Interviewer: What is the target?

Designer: A bacterial DUF4357 domain-containing protein, possibly just one domain of it. The site spans a strand surface and neighbouring loops. All structures and outcomes here are computed, and none is measured.

Interviewer: The target sequence is MCKTFGYFVFSKPKDTVMICDDMLYFKNIMCKRVENGFLVLKGNEVARKYYDYVSSSVKKVIENAKVDDNGILLEDMFFASASSAGSFITGNSVNGLISWKNKSGINLKELI

The starting nanobody, numbered sequentially, is EVQLVESGGGLVQAGGSLRLSCVASGIGSDLDYMAWYRQPPGNERDWVATIRGDRTGYADSVKGRFTVSRDNAKNTLYLQMNSLEPEDTATYYCWDTQNPIWGQGTLVTVSS

Backbone model:
């Protein structure tokens, strides 16, 4: 990984350098994998309605998020977990490890 | 397979206007979920505007100056750029969020 915040995580299955793509996609929403979490990028649509079983911490994040009248995120938002990032954009409980995928369609679970 | 071709860039004086075009083609192409990004020289791509159905969103730096629109009959996305500033100098890309692909970009240079 990855160039985000200057971080490069070295893991080599067969070669000497693992070059990570730090962009992840779920429901065509982009987030960036960073050193200690996940950054849901501005310009993406986020949920306007949240199911009751979504965690109170995610609901608190949406209350403070800078979102325009059309549901478009105006600032990048940091999440400590992939599942919280996924819940933020969908308004639903999600398994972030299998929901977020890289550009090749590989689940986050296989990238960590 | 979707392909995106941007055009309409060029050299313009500060305070001027340009209209960028992005023609989408290929099986499964449509303009329902599109965005414009820009990459200033030596910097990362940054979000400019999003269109999702009849909803639009704009980065604060361009709000009120730029307008995203589309013509479904021509399968073309537009970015009308008014009151251009030197800081708007960048390569502009369209982005299909339903088929996450980038176009080749079109260079806009704003001179003072």
């Amino acid at each position: 990984m990855c160039k985000t915040f200057g971080y490069f995580v070295f893991s080599k299955p067969k070669d000497t350098v693992m070059i990570c793509d730090d962009m992840l996609y779920f429901k065509n929403i982009m987030c960036k994998r960073v050193e200690n979490g996940f950054l849901v990028l501005k310009g993406n649509e986020v949920a306007r309605k949240y199911y009751d079983y979504v965690s109170s911490s995610v609901k608190k994040v949406i209350e403070n998020a800078k979102v325009d009248d059309n549901g478009i995120l105006l600032e990048d938002m940091f999440f400590a977990s992939a599942s919280s990032a996924g819940s933020f954009i969908t308004g639903n409980s999600v398994n972030g490890l299998i929901s977020w995928k890289n550009k090749s369609g590989i689940n986050l679970k296989e990238l960590i | 397979e979707v392909q995106l071709v941007e055009s309409g860039g060029g050299l313009v004086q500060a305070g001027g206007s340009l209209r960028l075009s992005c023609v989408a083609s290929g099986i499964g192409s449509d303009l329902d979920y599109m965005a414009w990004y820009r990459q200033p020289p030596g910097n990362e791509r940054d979000w400019v505007a999003t269109i999702r159905g009849d909803r639009t969103g704009y980065a604060d730096s361009v709000k009120g100056r730029f307008t995203v629109s589309r013509d479904n009959a021509k399968n073309t996305l537009y970015l009308q750029m008014n009151s251009l500033e030197p800081e708007d100098t960048a390569t502009y890309y369209c982005w299909d969020t339903q088929n996450p692909i980038w176009g080749q970009g079109t260079l806009v240079t704003v001179s003072s």

How do they meet?

Designer: The binder's Y37 and W95 rest on target M30, with W95 also against Y25, while its W47 covers target K42, G43, I72 and L74. Binder D46 and D60 pair with target K42 and K66. In CDR2, R52 and R55 both form salt bridges to target E45.

Interviewer: What does R55S+P100R do?

Designer: The pair is predicted to be neutral. In CDR2, S55 still touches target N70 but loses arginine's bridge to E45 and hydrogen bond to N70's backbone. In CDR3, R100 reaches target Y25, where proline has no steady partner. Loss and gain may cancel, and the starting design stays.

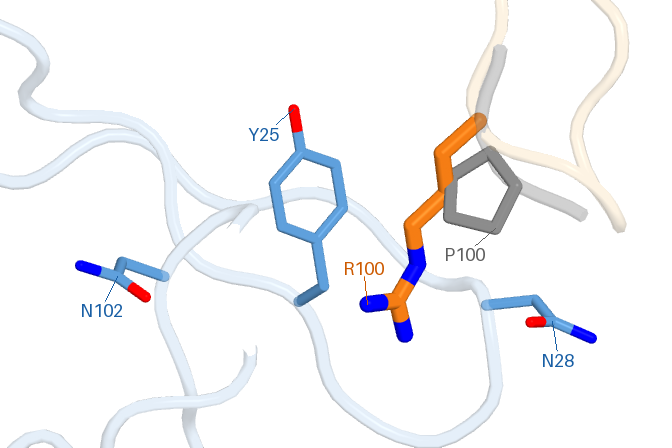
P100R near target Y25 and N28, with the old side chain gray, the new one orange and target residues blue. In every panel, a dashed line is a polar contact in that particular model; some don't hold up in repeat predictions, and the text doesn't count them.

Interviewer: And R52L+G57A, both in CDR2?

Designer: That variant is inferior by the score. Leucine cannot form a salt bridge with target E45, and alanine adds a methyl near D68 and I72. With no reliable pose, the cause stays uncertain.

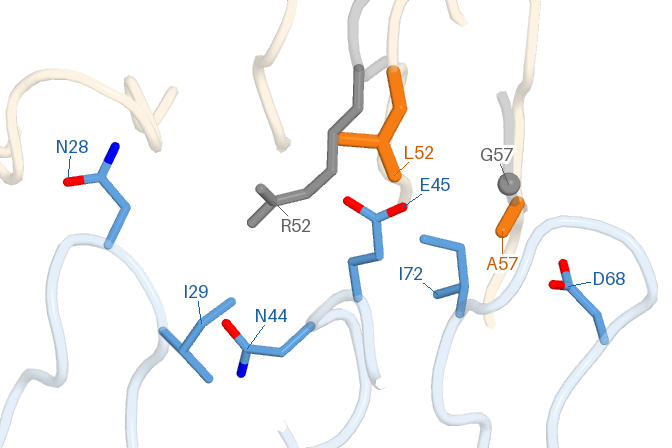
R52L+G57A with target E45, D68 and I72.

Interviewer: How about T56D, in the same loop?

Designer: It is predicted to be tolerated, without gain. Position 56 bonds to target N70 through its backbone, which aspartate does just as threonine does.

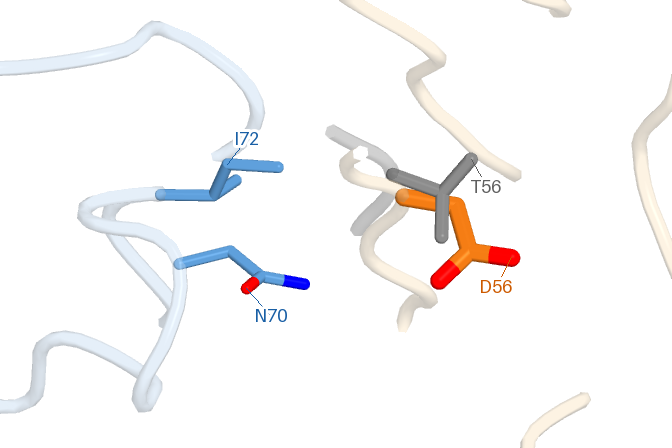
T56D beside target N70 and I72.

Interviewer: What about T56R+Q98E?

Designer: A much weaker binder is expected. T56's bond to target N70 and CDR3 Q98's faint contact with N28 cannot be followed, because the variant has no dependable pose. Either change could be responsible.

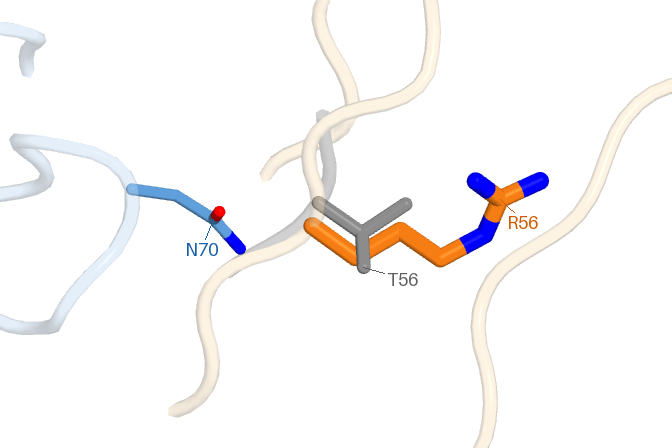
T56R beside target N70.

Interviewer: And R55D+Q98N?

Designer: This is predicted to be highly damaging. Again the pose is unresolved. An acid replacing the arginine that pairs with target E45 could be repelled, though the shorter side chain at 98 may also matter.

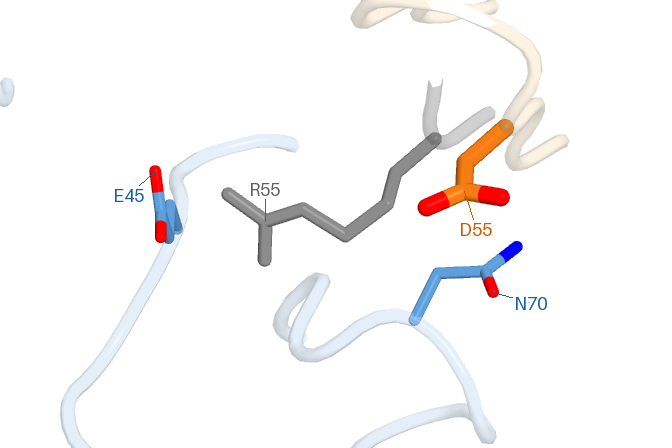
R55D near target E45 and N70.

Interviewer: What happens with P100L?

Designer: It is far superior by the score and becomes the best design so far. Leucine lies against target Y25, which proline does not steadily reach. Added nonpolar contact, or a loop freed from proline's rigidity, may explain it.

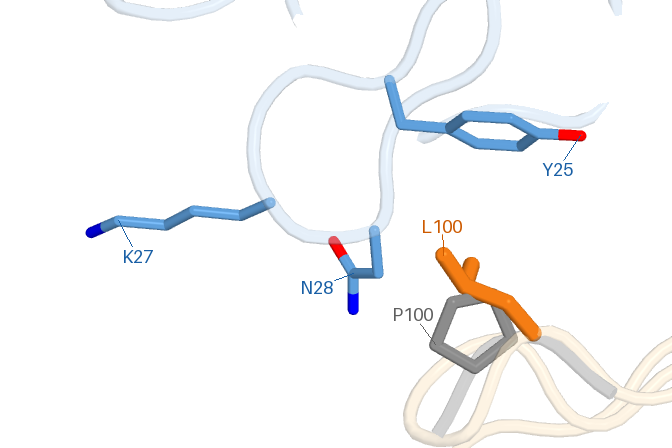
P100L with target Y25, K27 and N28.

Interviewer: On that background, what does R55S do?

Designer: It is predicted to be deleterious. Serine stays against target N70 but gives up the bond to its backbone and the bridge to E45. That seems to outweigh removing a positive charge from beside target R48.

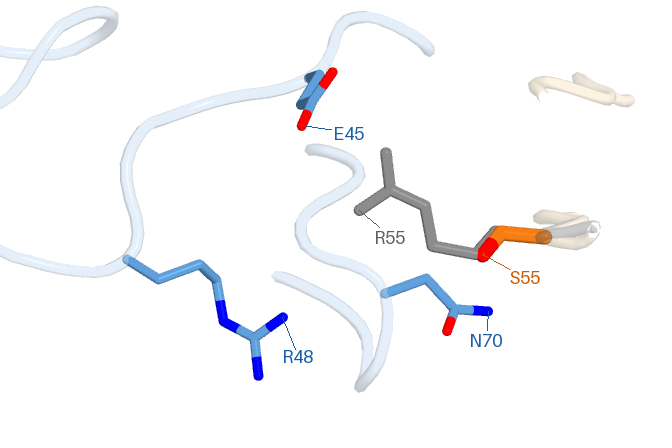
R55S with target E45, R48 and N70.

Interviewer: And R52K?

Designer: The score is about unchanged, so arginine stays. Lysine keeps the positive charge and the salt bridge to target E45, and also packs against that residue.

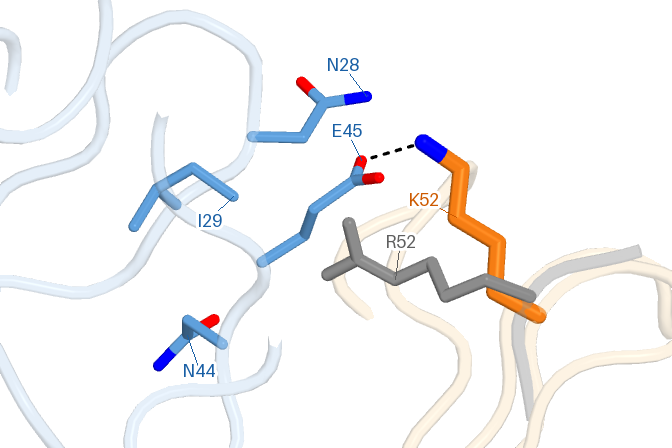
R52K near target N44 and E45.

Interviewer: What about R52Q+R55G?

Designer: The prediction is strongly deleterious. Q52 contacts target E45 and I72 and bonds to N70's backbone, while G55 only grazes N70. Both bridges to E45 vanish together, a plausible cost.

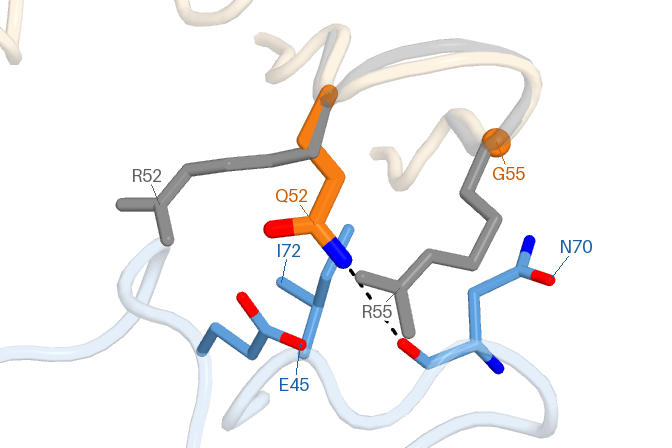
R52Q+R55G with target E45, N70 and I72, the old binder laid onto the new pose.

Interviewer: How does D30G+G57S fare?

Designer: It is expected to be a stronger binder, and both changes carry forward. Where glycine hardly meets the target, S57 hydrogen-bonds to D68 and N70 and nestles against I72. Meanwhile, binder R55 loses its bridge and backbone bond, and T50 its bond to target G43. Position 30, in CDR1, has no steady contact either way, so serine is the likelier contributor, though it is not isolated.

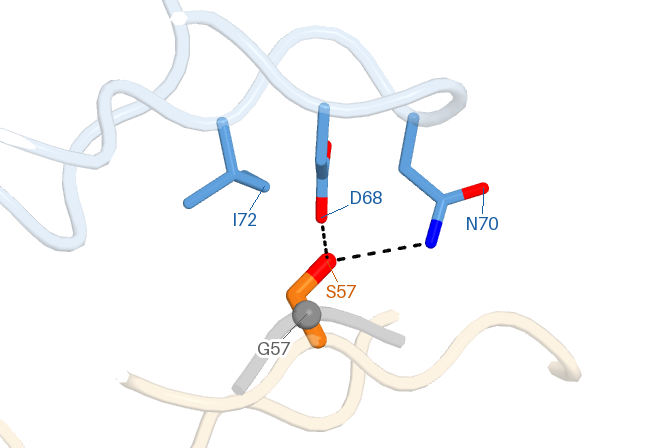
G57S with target D68, N70 and I72.

Interviewer: And S57N+Y58E?

Designer: That is far inferior by the score, with no trustworthy pose. Asparagine may be too large for serine's niche, or glutamate may suit the vicinity of target L74 poorly, where CDR2's Y58 makes light contact.

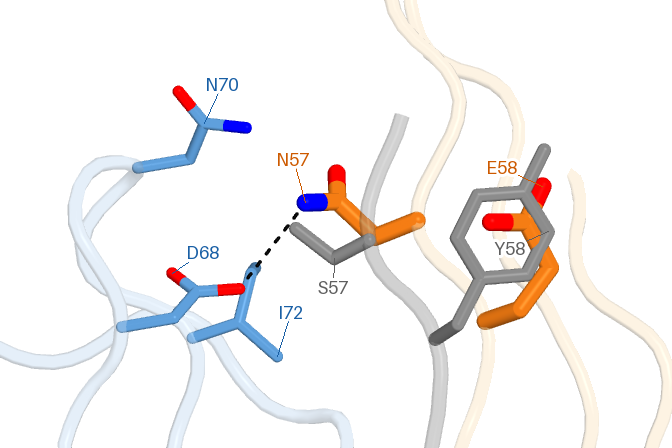
S57N+Y58E near target D68, N70 and I72.

Interviewer: What does D32Y do in CDR1?

Designer: It is predicted to be neutral and is not kept. Neither side chain has a steady partner on the target.

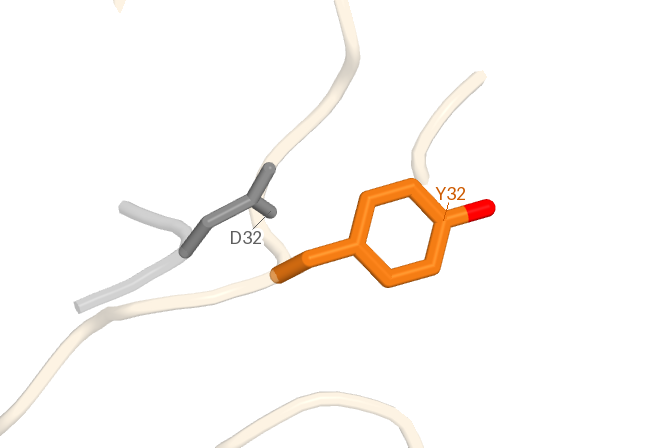
D32Y, with no target residue close enough to draw.

Interviewer: How about T56R+L100H?

Designer: Expect a weaker binder. R56 retains the backbone bond to target N70. H100 still meets Y25 and bonds to K27's backbone, but lacks leucine's contact with N28 and backbone bond to K103. Those losses may matter, although R56 could share the blame.

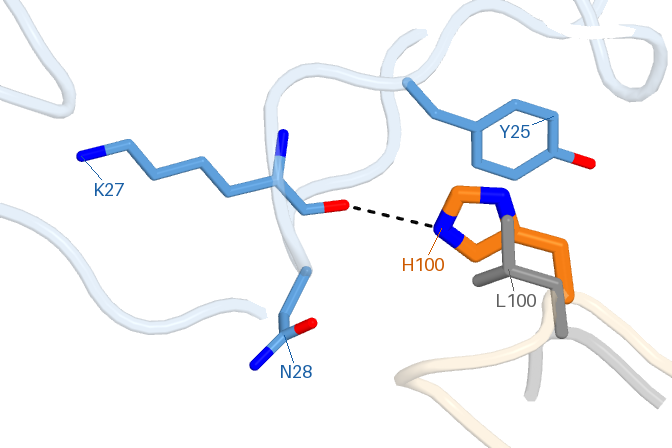
L100H with target Y25, K27 and N28.

Interviewer: And R52N+T56N?

Designer: The pair is predicted to be tolerated, and the best design so far stands. N56 keeps the backbone bond to target N70, while N52 gives up the E45 bridge and contact with I72. Binder T97 gains contact with target N28. The bridge appears dispensable in this setting.

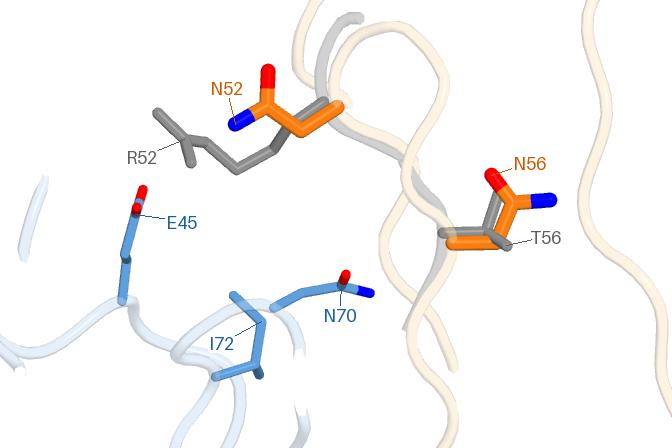
R52N+T56N with target E45, N70 and I72.

Interviewer: What about S57K+W95F?

Designer: It is predicted to be severely damaging, and no pose is convincing. Lysine may crowd serine's niche, and phenylalanine offers less surface than CDR3's tryptophan to target Y25 and M30. The effects cannot be separated.

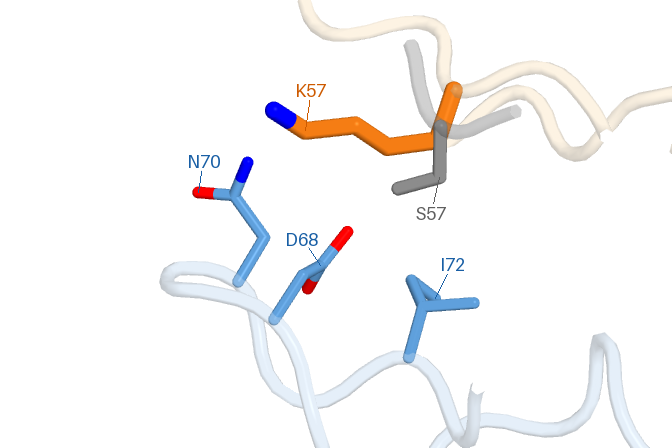
S57K near target D68, N70 and I72.

Interviewer: And Q98D+N99R, in CDR3?

Designer: This is predicted to be beneficial, making it the best design so far. Neither original residue has a steady contact; now D98 brushes target N28 and R99 still has none. Binder T97 settles against N28 as L100 leaves target Y25. These contacts do not clearly explain the gain.

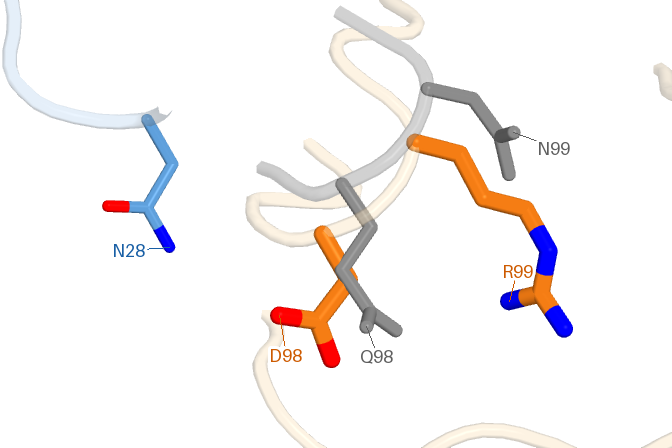
Q98D+N99R near target N28.

Interviewer: What does L100W do?

Designer: It is inferior by the score. Tryptophan trades leucine's contact with target N28 for packing on Y25 and a bond to K27's backbone. Histidine shows a similar pattern, suggesting that reaching Y25 is not enough.

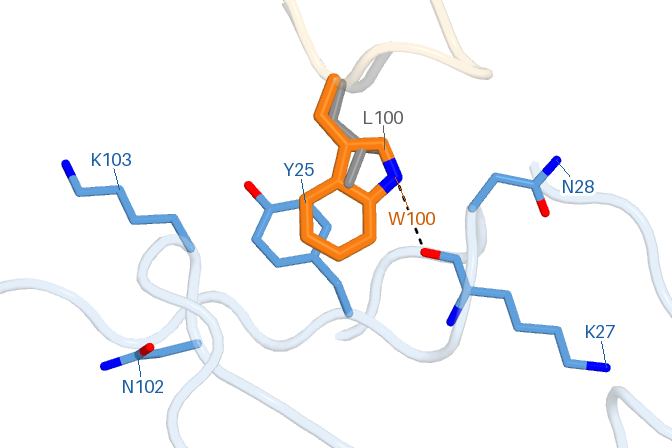
L100W with target Y25, K27, N28 and K103.

Interviewer: How does R52K+S57D fare?

Designer: A weaker binder is predicted. K52 keeps the bridge to target E45. D57 holds N70 and I72 but puts a negative charge beside D68 in place of a hydrogen bond. Binder T56 loses its N70 bond, while R55 regains its bridge and backbone bond. Since R52K alone is neutral earlier, repulsion at 57 is the likelier cause.

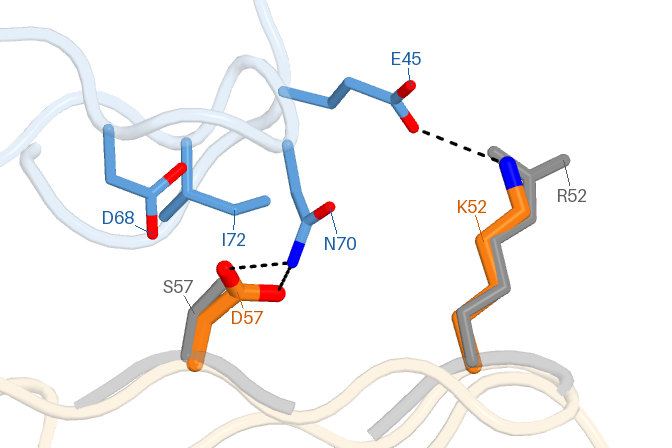
R52K+S57D with target E45, D68, N70 and I72.

Interviewer: Which design is best overall?

Designer: The one carrying D30G+G57S+Q98D+N99R+P100L, far superior to the start by the score, with a confidently modelled interface.

Its sequence is EVQLVESGGGLVQAGGSLRLSCVASGIGSGLDYMAWYRQPPGNERDWVATIRGDRTSYADSVKGRFTVSRDNAKNTLYLQMNSLEPEDTATYYCWDTDRLIWGQGTLVTVSS

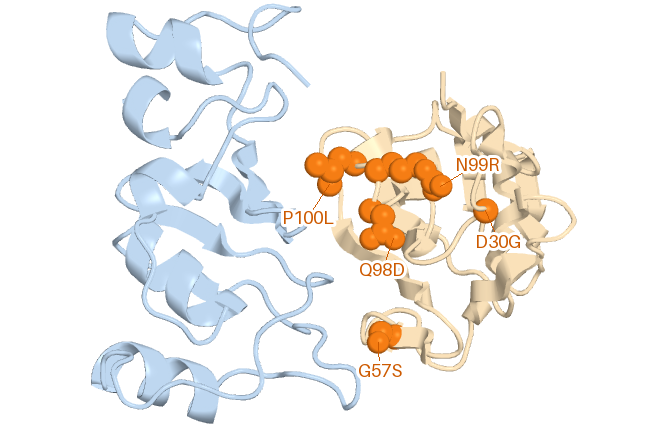
The whole final complex, target pale blue and binder pale orange, with side chains that differ from the start as orange spheres.

Interviewer: So what does this target want from a binder?

Designer: The best predicted design rests on aromatics and complementary charges. Binder Y37, W95 and W102 surround target M30, and W47 covers the patch around I72 and L74. Binder E44, D46 and D60 pair with target K32, K42 and K66. Most of these positions are never varied, so their roles are inferred from the model.

In CDR3, the predictions favor leucine at 100 over proline or tryptophan, sitting with T97 against target N28. They also favor D98 with R99, for unclear reasons. In CDR2, they favor a small, uncharged hydrogen-bonding residue at 57, namely serine, facing target D68 and N70, and arginine at 55 beside N70. Position 52 accepts arginine or lysine opposite target E45, and asparagine in one pairing. Position 56 binds through its backbone and accepts modest polar side chains.

The predictions argue against shortening R55 or placing an acid beside target D68. Larger residues at 57 and arginine at 56 also look risky, though that evidence comes only from paired changes.